The target was a bacterial nucleoside diphosphate kinase regulator, with the sequence: MIKRKIYITEKDKVKLRNLFGKTLGMSNNDLKSMKELLEEIERAEVMTDENIDETVITMNSTFVVEDINTHKEYDYTIVYPEFADSSKNKISILAPVGTALLGYKVGDIVEWSVPAGKRKFRIKEMLYQPEAAVKSLNKVK

The starting design was a 75-residue minibinder, with the sequence: SPNYEEMSDEELQIAILEIQMAQNEQGKTKESIQELIDAFEQLISRIEKGEVEFTEENVERFKKELASLRKELNQ

The two are predicted to dock like this:
Amino acid sequence: MIKRKIYITEKDKVKLRNLFGKTLGMSNNDLKSMKELLEEIERAEVMTDENIDETVITMNSTFVVEDINTHKEYDYTIVYPEFADSSKNKISILAPVGTALLGYKVGDIVEWSVPAGKRKFRIKEMLYQPEAAVKSLNKVK
Amino acid sequence: SPNYEEMSDEELQIAILEIQMAQNEQGKTKESIQELIDAFEQLISRIEKGEVEFTEENVERFKKELASLRKELNQ
């Protein structure tokens, strides 16, 4: 599969790199997840908080994805592992869905494995992007 | 050994993870222990020069791992 360009803030890149130290000595599944994340952030175009497009999935963003075949919608917030909470749809960046979605934009189609096999999802809507929220506050000031 | 000095910060971290995964699956060798020593020495050197930022807790973890690897190599 040809991978689309992804975007990441400099702040998120630094914090994500630091997860490396917290996964040392862990299972090969955790090591593999961290490796995949590092591969994504290496290829990402680095943006400032000011310049990142408001439709990009950044850390702590909340957004809607739609299964292309069933049209069922899911709300997710991508968080650092210590804040994961599946009952509130807060998904760890190290989970497959988190790793697959970081840095993509509204309108993009991505694919990841679910229990029923591989499925394609459209990023349908950004509900909350921290970087955009800060920019809105600064404009009011 | 690989040219860790020429790797990006992410490539260096990926190299460390790959060696560790291989050790977990196939066991440790003196060669793999030496490669980890070389990679962690490069990572710590970058941190000490201010070229990459890690928390103090993570820096302590890296230094403990390096010390442990050096002990293993000498057994």

The site was largely helical and ran from V14 to E42 of the target. It combined hydrophobic residues (F20, L24, L31, M34, L38) with polar and charged ones (R17, N18, N28, K35, E42). The binder met it mainly through helix 1, helix 3 and the loop preceding helix 3. All structures and effects on binding described here were computed by a model, and none was measured in the laboratory. Each mutant was compared with the reference, the best design up to that point.

The mutation N58->W, in binder helix 3, was predicted to be severely damaging. The asparagine had hydrogen-bonded to the side chain and backbone of target N18, whereas tryptophan only rested against target G21 and K22. Binder R61 also lost its bond to the target G21 backbone. Bulk was apparently no substitute for a small, well-placed amide.

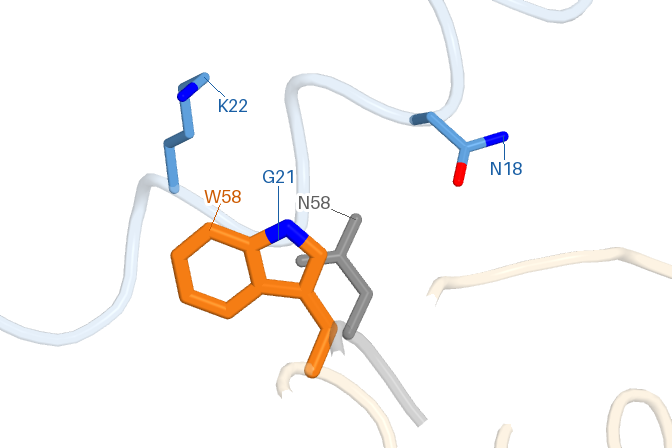
N58->W, with the old side chain in gray, the new one in orange, and target N18, G21 and K22 in blue. These views use one predicted model apiece and draw its polar contacts as dashes; the text goes by what most predictions agree on, which may be fewer bonds.

R61->E, in the same helix, was predicted to be damaging. Arginine had donated a hydrogen bond to the target G21 backbone, while glutamate found no lasting partner. Binder E57 gained a salt bridge to target K22 and binder E53 lost its backbone bond to target N18, so no single contact clearly accounted for the decline.

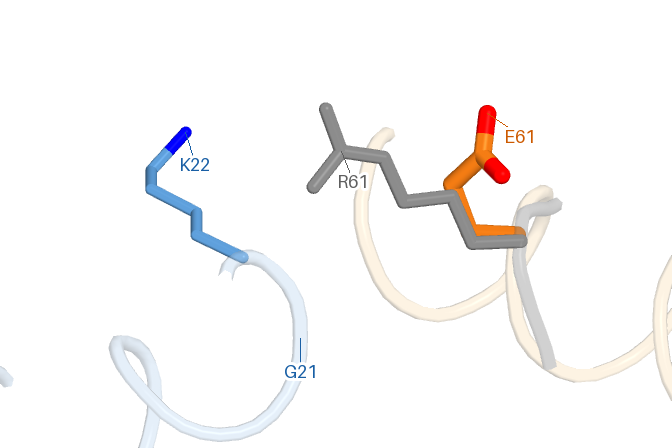
R61->E beside target G21 and K22.

In helix 1, E18->L was predicted to be highly damaging. The glutamate had lain against target K35 and formed a salt bridge with it, which leucine cannot do. The mutant could not be placed reliably on the target, suggesting that this charge pair helped position the helix.

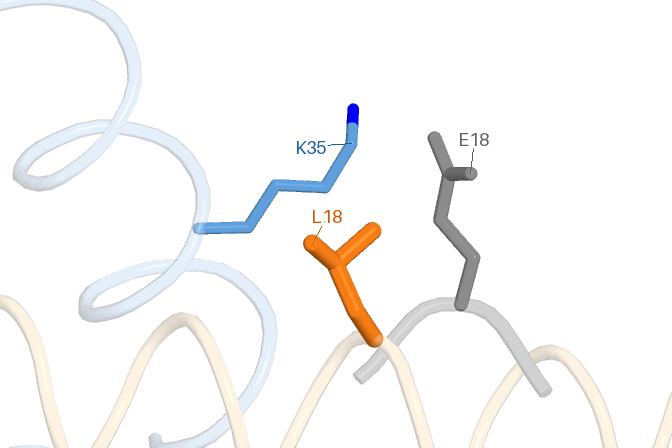
E18->L overlaid on the reference pose, with target K35.

The prediction for E25->R, further along helix 1, was also severely damaging. Glutamate had accepted a hydrogen bond from target N28. The longer, positive arginine held no consistent contact, and the binder adopted another pose, perhaps because arginine could not take over as acceptor.

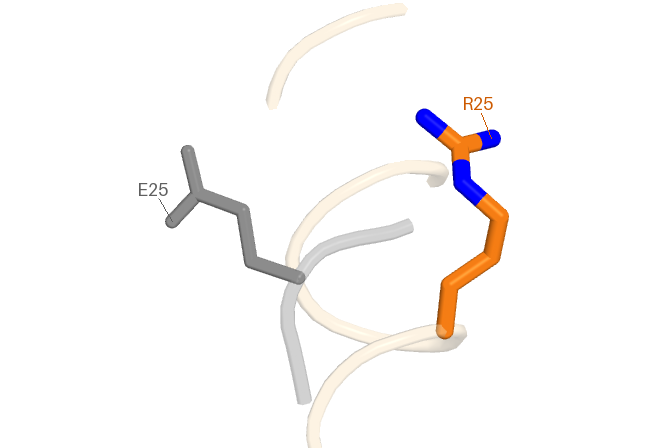
E25->R, with the reference binder overlaid on the mutant's pose.

N24->L, at the adjacent position, was predicted to be strongly damaging. Asparagine had both touched and hydrogen-bonded to target N28, whereas leucine made no stable contact, and the binder again sat differently. Polar pairing with target N28 therefore seemed to help orient this end of the helix.

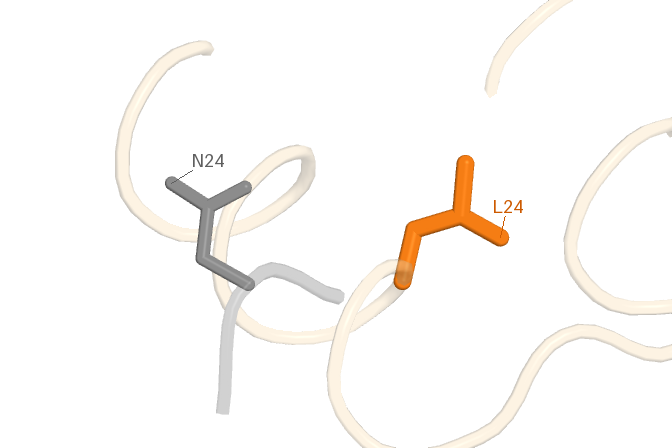
N24->L, with the reference binder superimposed on the mutant's pose.

In the loop before helix 3, T55->Q was predicted to be tolerated, with no net gain, and was not retained. This position bonded to target N18 through its backbone, which probably explained why the side chain could vary. Glutamine added packing against that asparagine, while binder E53 lost its backbone bond to it.

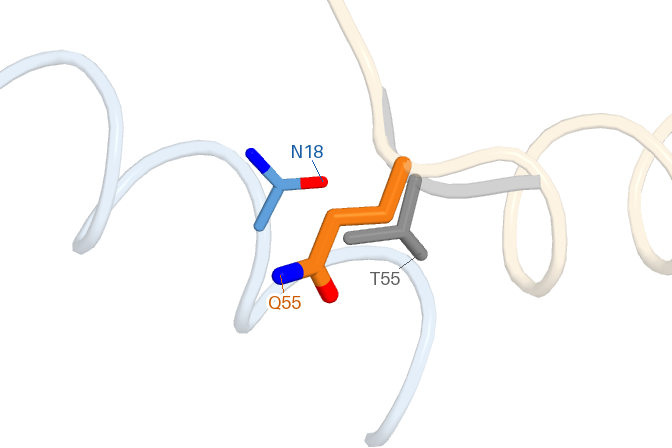
T55->Q next to target N18.

I14->L, in helix 1, was predicted to be severely damaging. Isoleucine had nestled against target K35, L38 and E39, and its isomer yielded no credible binding arrangement. Since the two are similarly hydrophobic, the fit may have depended on the β-branched shape of isoleucine.

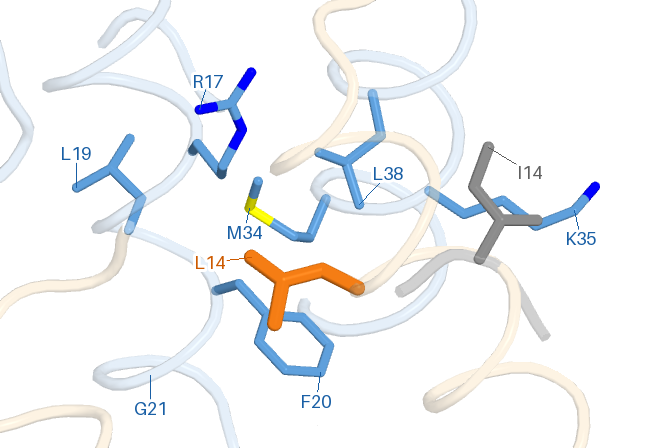
I14->L overlaid on the reference pose, with target residues including F20, M34, K35 and L38.

One turn along, L17->P was predicted to be very damaging. Leucine had sat among target F20, L31, M34 and K35, but the placement of the mutant was uncertain. Proline offers less hydrophobic reach and lacks the backbone NH that a helix needs, so it probably disturbed both the packing and helix 1 itself.

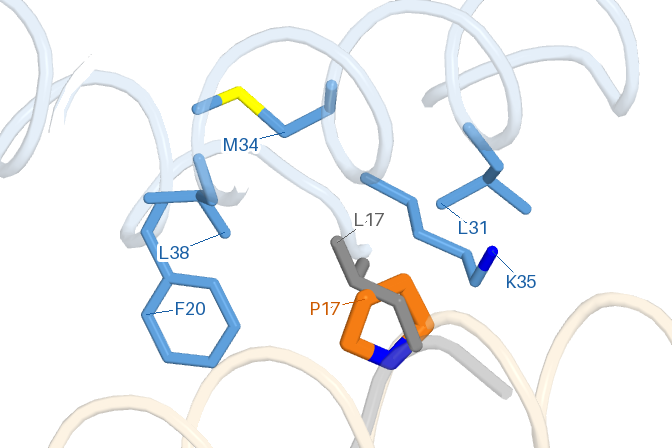
L17->P with target F20, L31, M34, K35 and L38.

E11->Q, near the start of helix 1, was predicted to be advantageous. The glutamate had placed a negative charge close to target E42. Glutamine, similar in size but neutral, packed against that residue and hydrogen-bonded to it. Relief of repulsion plausibly outweighed the loss of the backbone bond from binder E53 to target N18. This mutant became the reference.

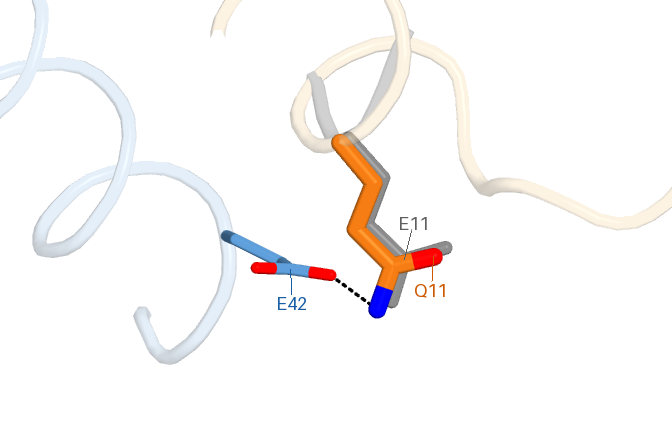
E11->Q facing target E42.

On that background, L17->Y was predicted to be damaging. Tyrosine kept the leucine's packing partners, reached target L38, and hydrogen-bonded to target T23 and the target F20 backbone. Binder Q13 also came against target R17. These added contacts did not explain the result, although a large ring with a polar tip may have fitted the hydrophobic patch less comfortably.

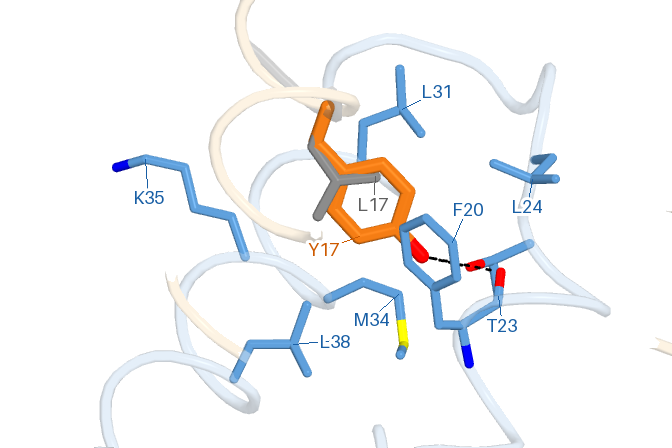
L17->Y among target F20, T23, L24, L31, M34, K35 and L38.

The loop mutation V52->E was predicted to be highly damaging. Valine had leaned on target R17, and although glutamate might have paired with that arginine, no dependable pose emerged. The position seemed to call for nonpolar packing more than for an opposite charge.

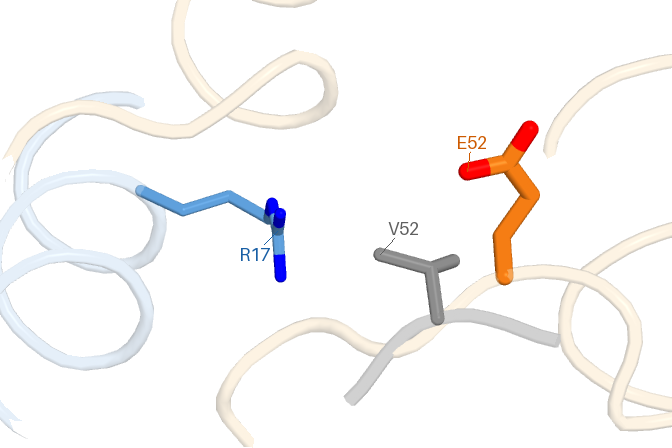
V52->E overlaid on the reference pose, with target R17.

For Q13->L, in helix 1, the predicted effect was advantageous. In the reference, glutamine had contacted target F20 and L38. Leucine kept both and also lay against target R17, probably matching this largely nonpolar surface better than an amide did. Binder E53 gained contact with target V14 and recovered its backbone bond to target N18, while binder F40 and R61 lost their contacts with target L24 and G21, respectively. The mutation joined E11->Q in the reference.

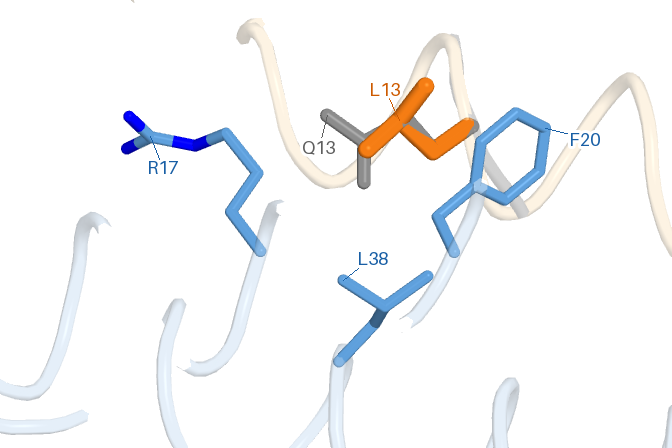
Q13->L with target R17, F20 and L38.

Back in the loop, E53->I was predicted to be tolerated, and the reference stood. Isoleucine gave up the glutamate's contact with target V14 but preserved the backbone bond to target N18. As at binder position 55, the side chain appeared to matter little.

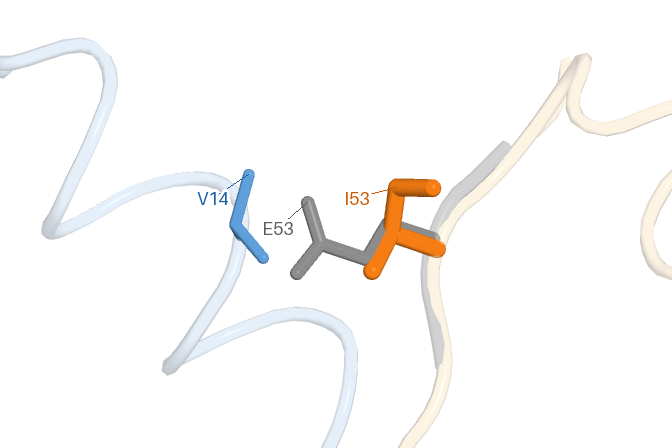
E53->I near target V14.

Q20->M, in helix 1, was predicted to be neutral and was not carried forward. Glutamine had only grazed target L24, N28 and L31, whereas methionine settled against target L24. Binder F40 regained contact with that leucine, and binder R61 with target G21, yet the fuller interface brought no evident benefit.

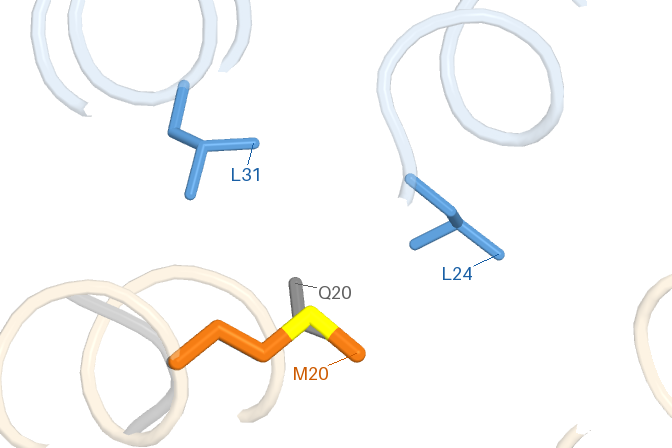
Q20->M beside target L24 and L31.

In the loop leading into helix 1, S8->N was predicted to be tolerated, leaving the reference unchanged. Like serine, asparagine hydrogen-bonded to target E42, and it added some packing there. Either small donor seemed sufficient.

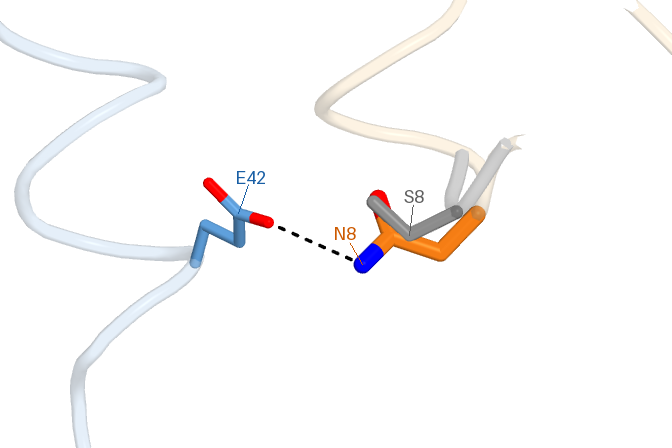
S8->N next to target E42.

Q11->S was predicted to be neutral as well and was not kept. Serine lost the glutamine's packing against target E42 but maintained the hydrogen bond. The earlier gain at this helix 1 position thus probably came from replacing a negative charge with a neutral donor, with size playing little part.

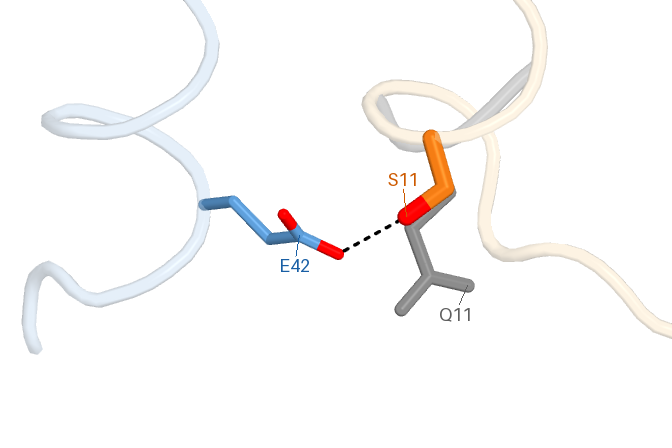
Q11->S facing target E42.

The best design overall carried E11->Q and Q13->L. Together they were predicted to be strongly advantageous relative to the start, and the interface was modelled with confidence. Its sequence was: SPNYEEMSDEQLLIAILEIQMAQNEQGKTKESIQELIDAFEQLISRIEKGEVEFTEENVERFKKELASLRKELNQ

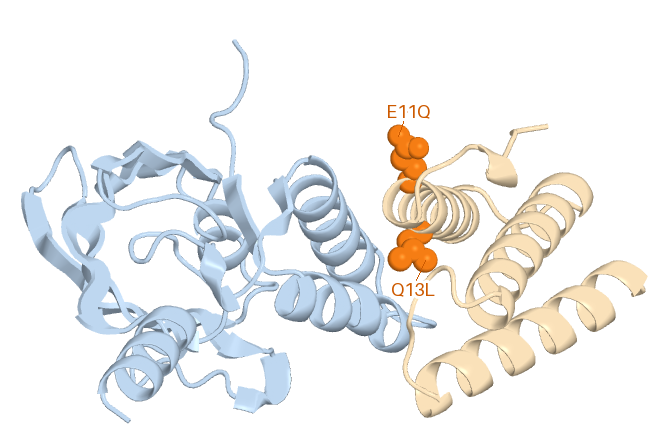
The final complex, with the target in pale blue, the binder in pale orange, and the side chains from E11->Q and Q13->L as orange spheres.

Taken together, the predictions favored a binder that covered target F20, L31, M34 and L38 with closely fitting aliphatic side chains, namely leucine at 13, isoleucine at 14 and leucine at 17. Around this core they favored binder E18 opposite target K35, binder N24 and N58 as hydrogen-bond partners for target N28 and N18, respectively, and nonpolar binder V52 against target R17. Neutral donors at binder positions 8 and 11 suited target E42, while binder positions 20, 53 and 55 accepted the substitutions tried.

The predictions disfavored negative charge at binder positions 11, 52 and 61, hydrophobic replacements at 18, 24 and 58, leucine at 14, and proline or tyrosine at 17. Arginine at 25 was also disfavored, even though binder E25 held no steady contact in the final model. Matching shape and polarity appeared to count for more toward predicted binding than simply adding contacts.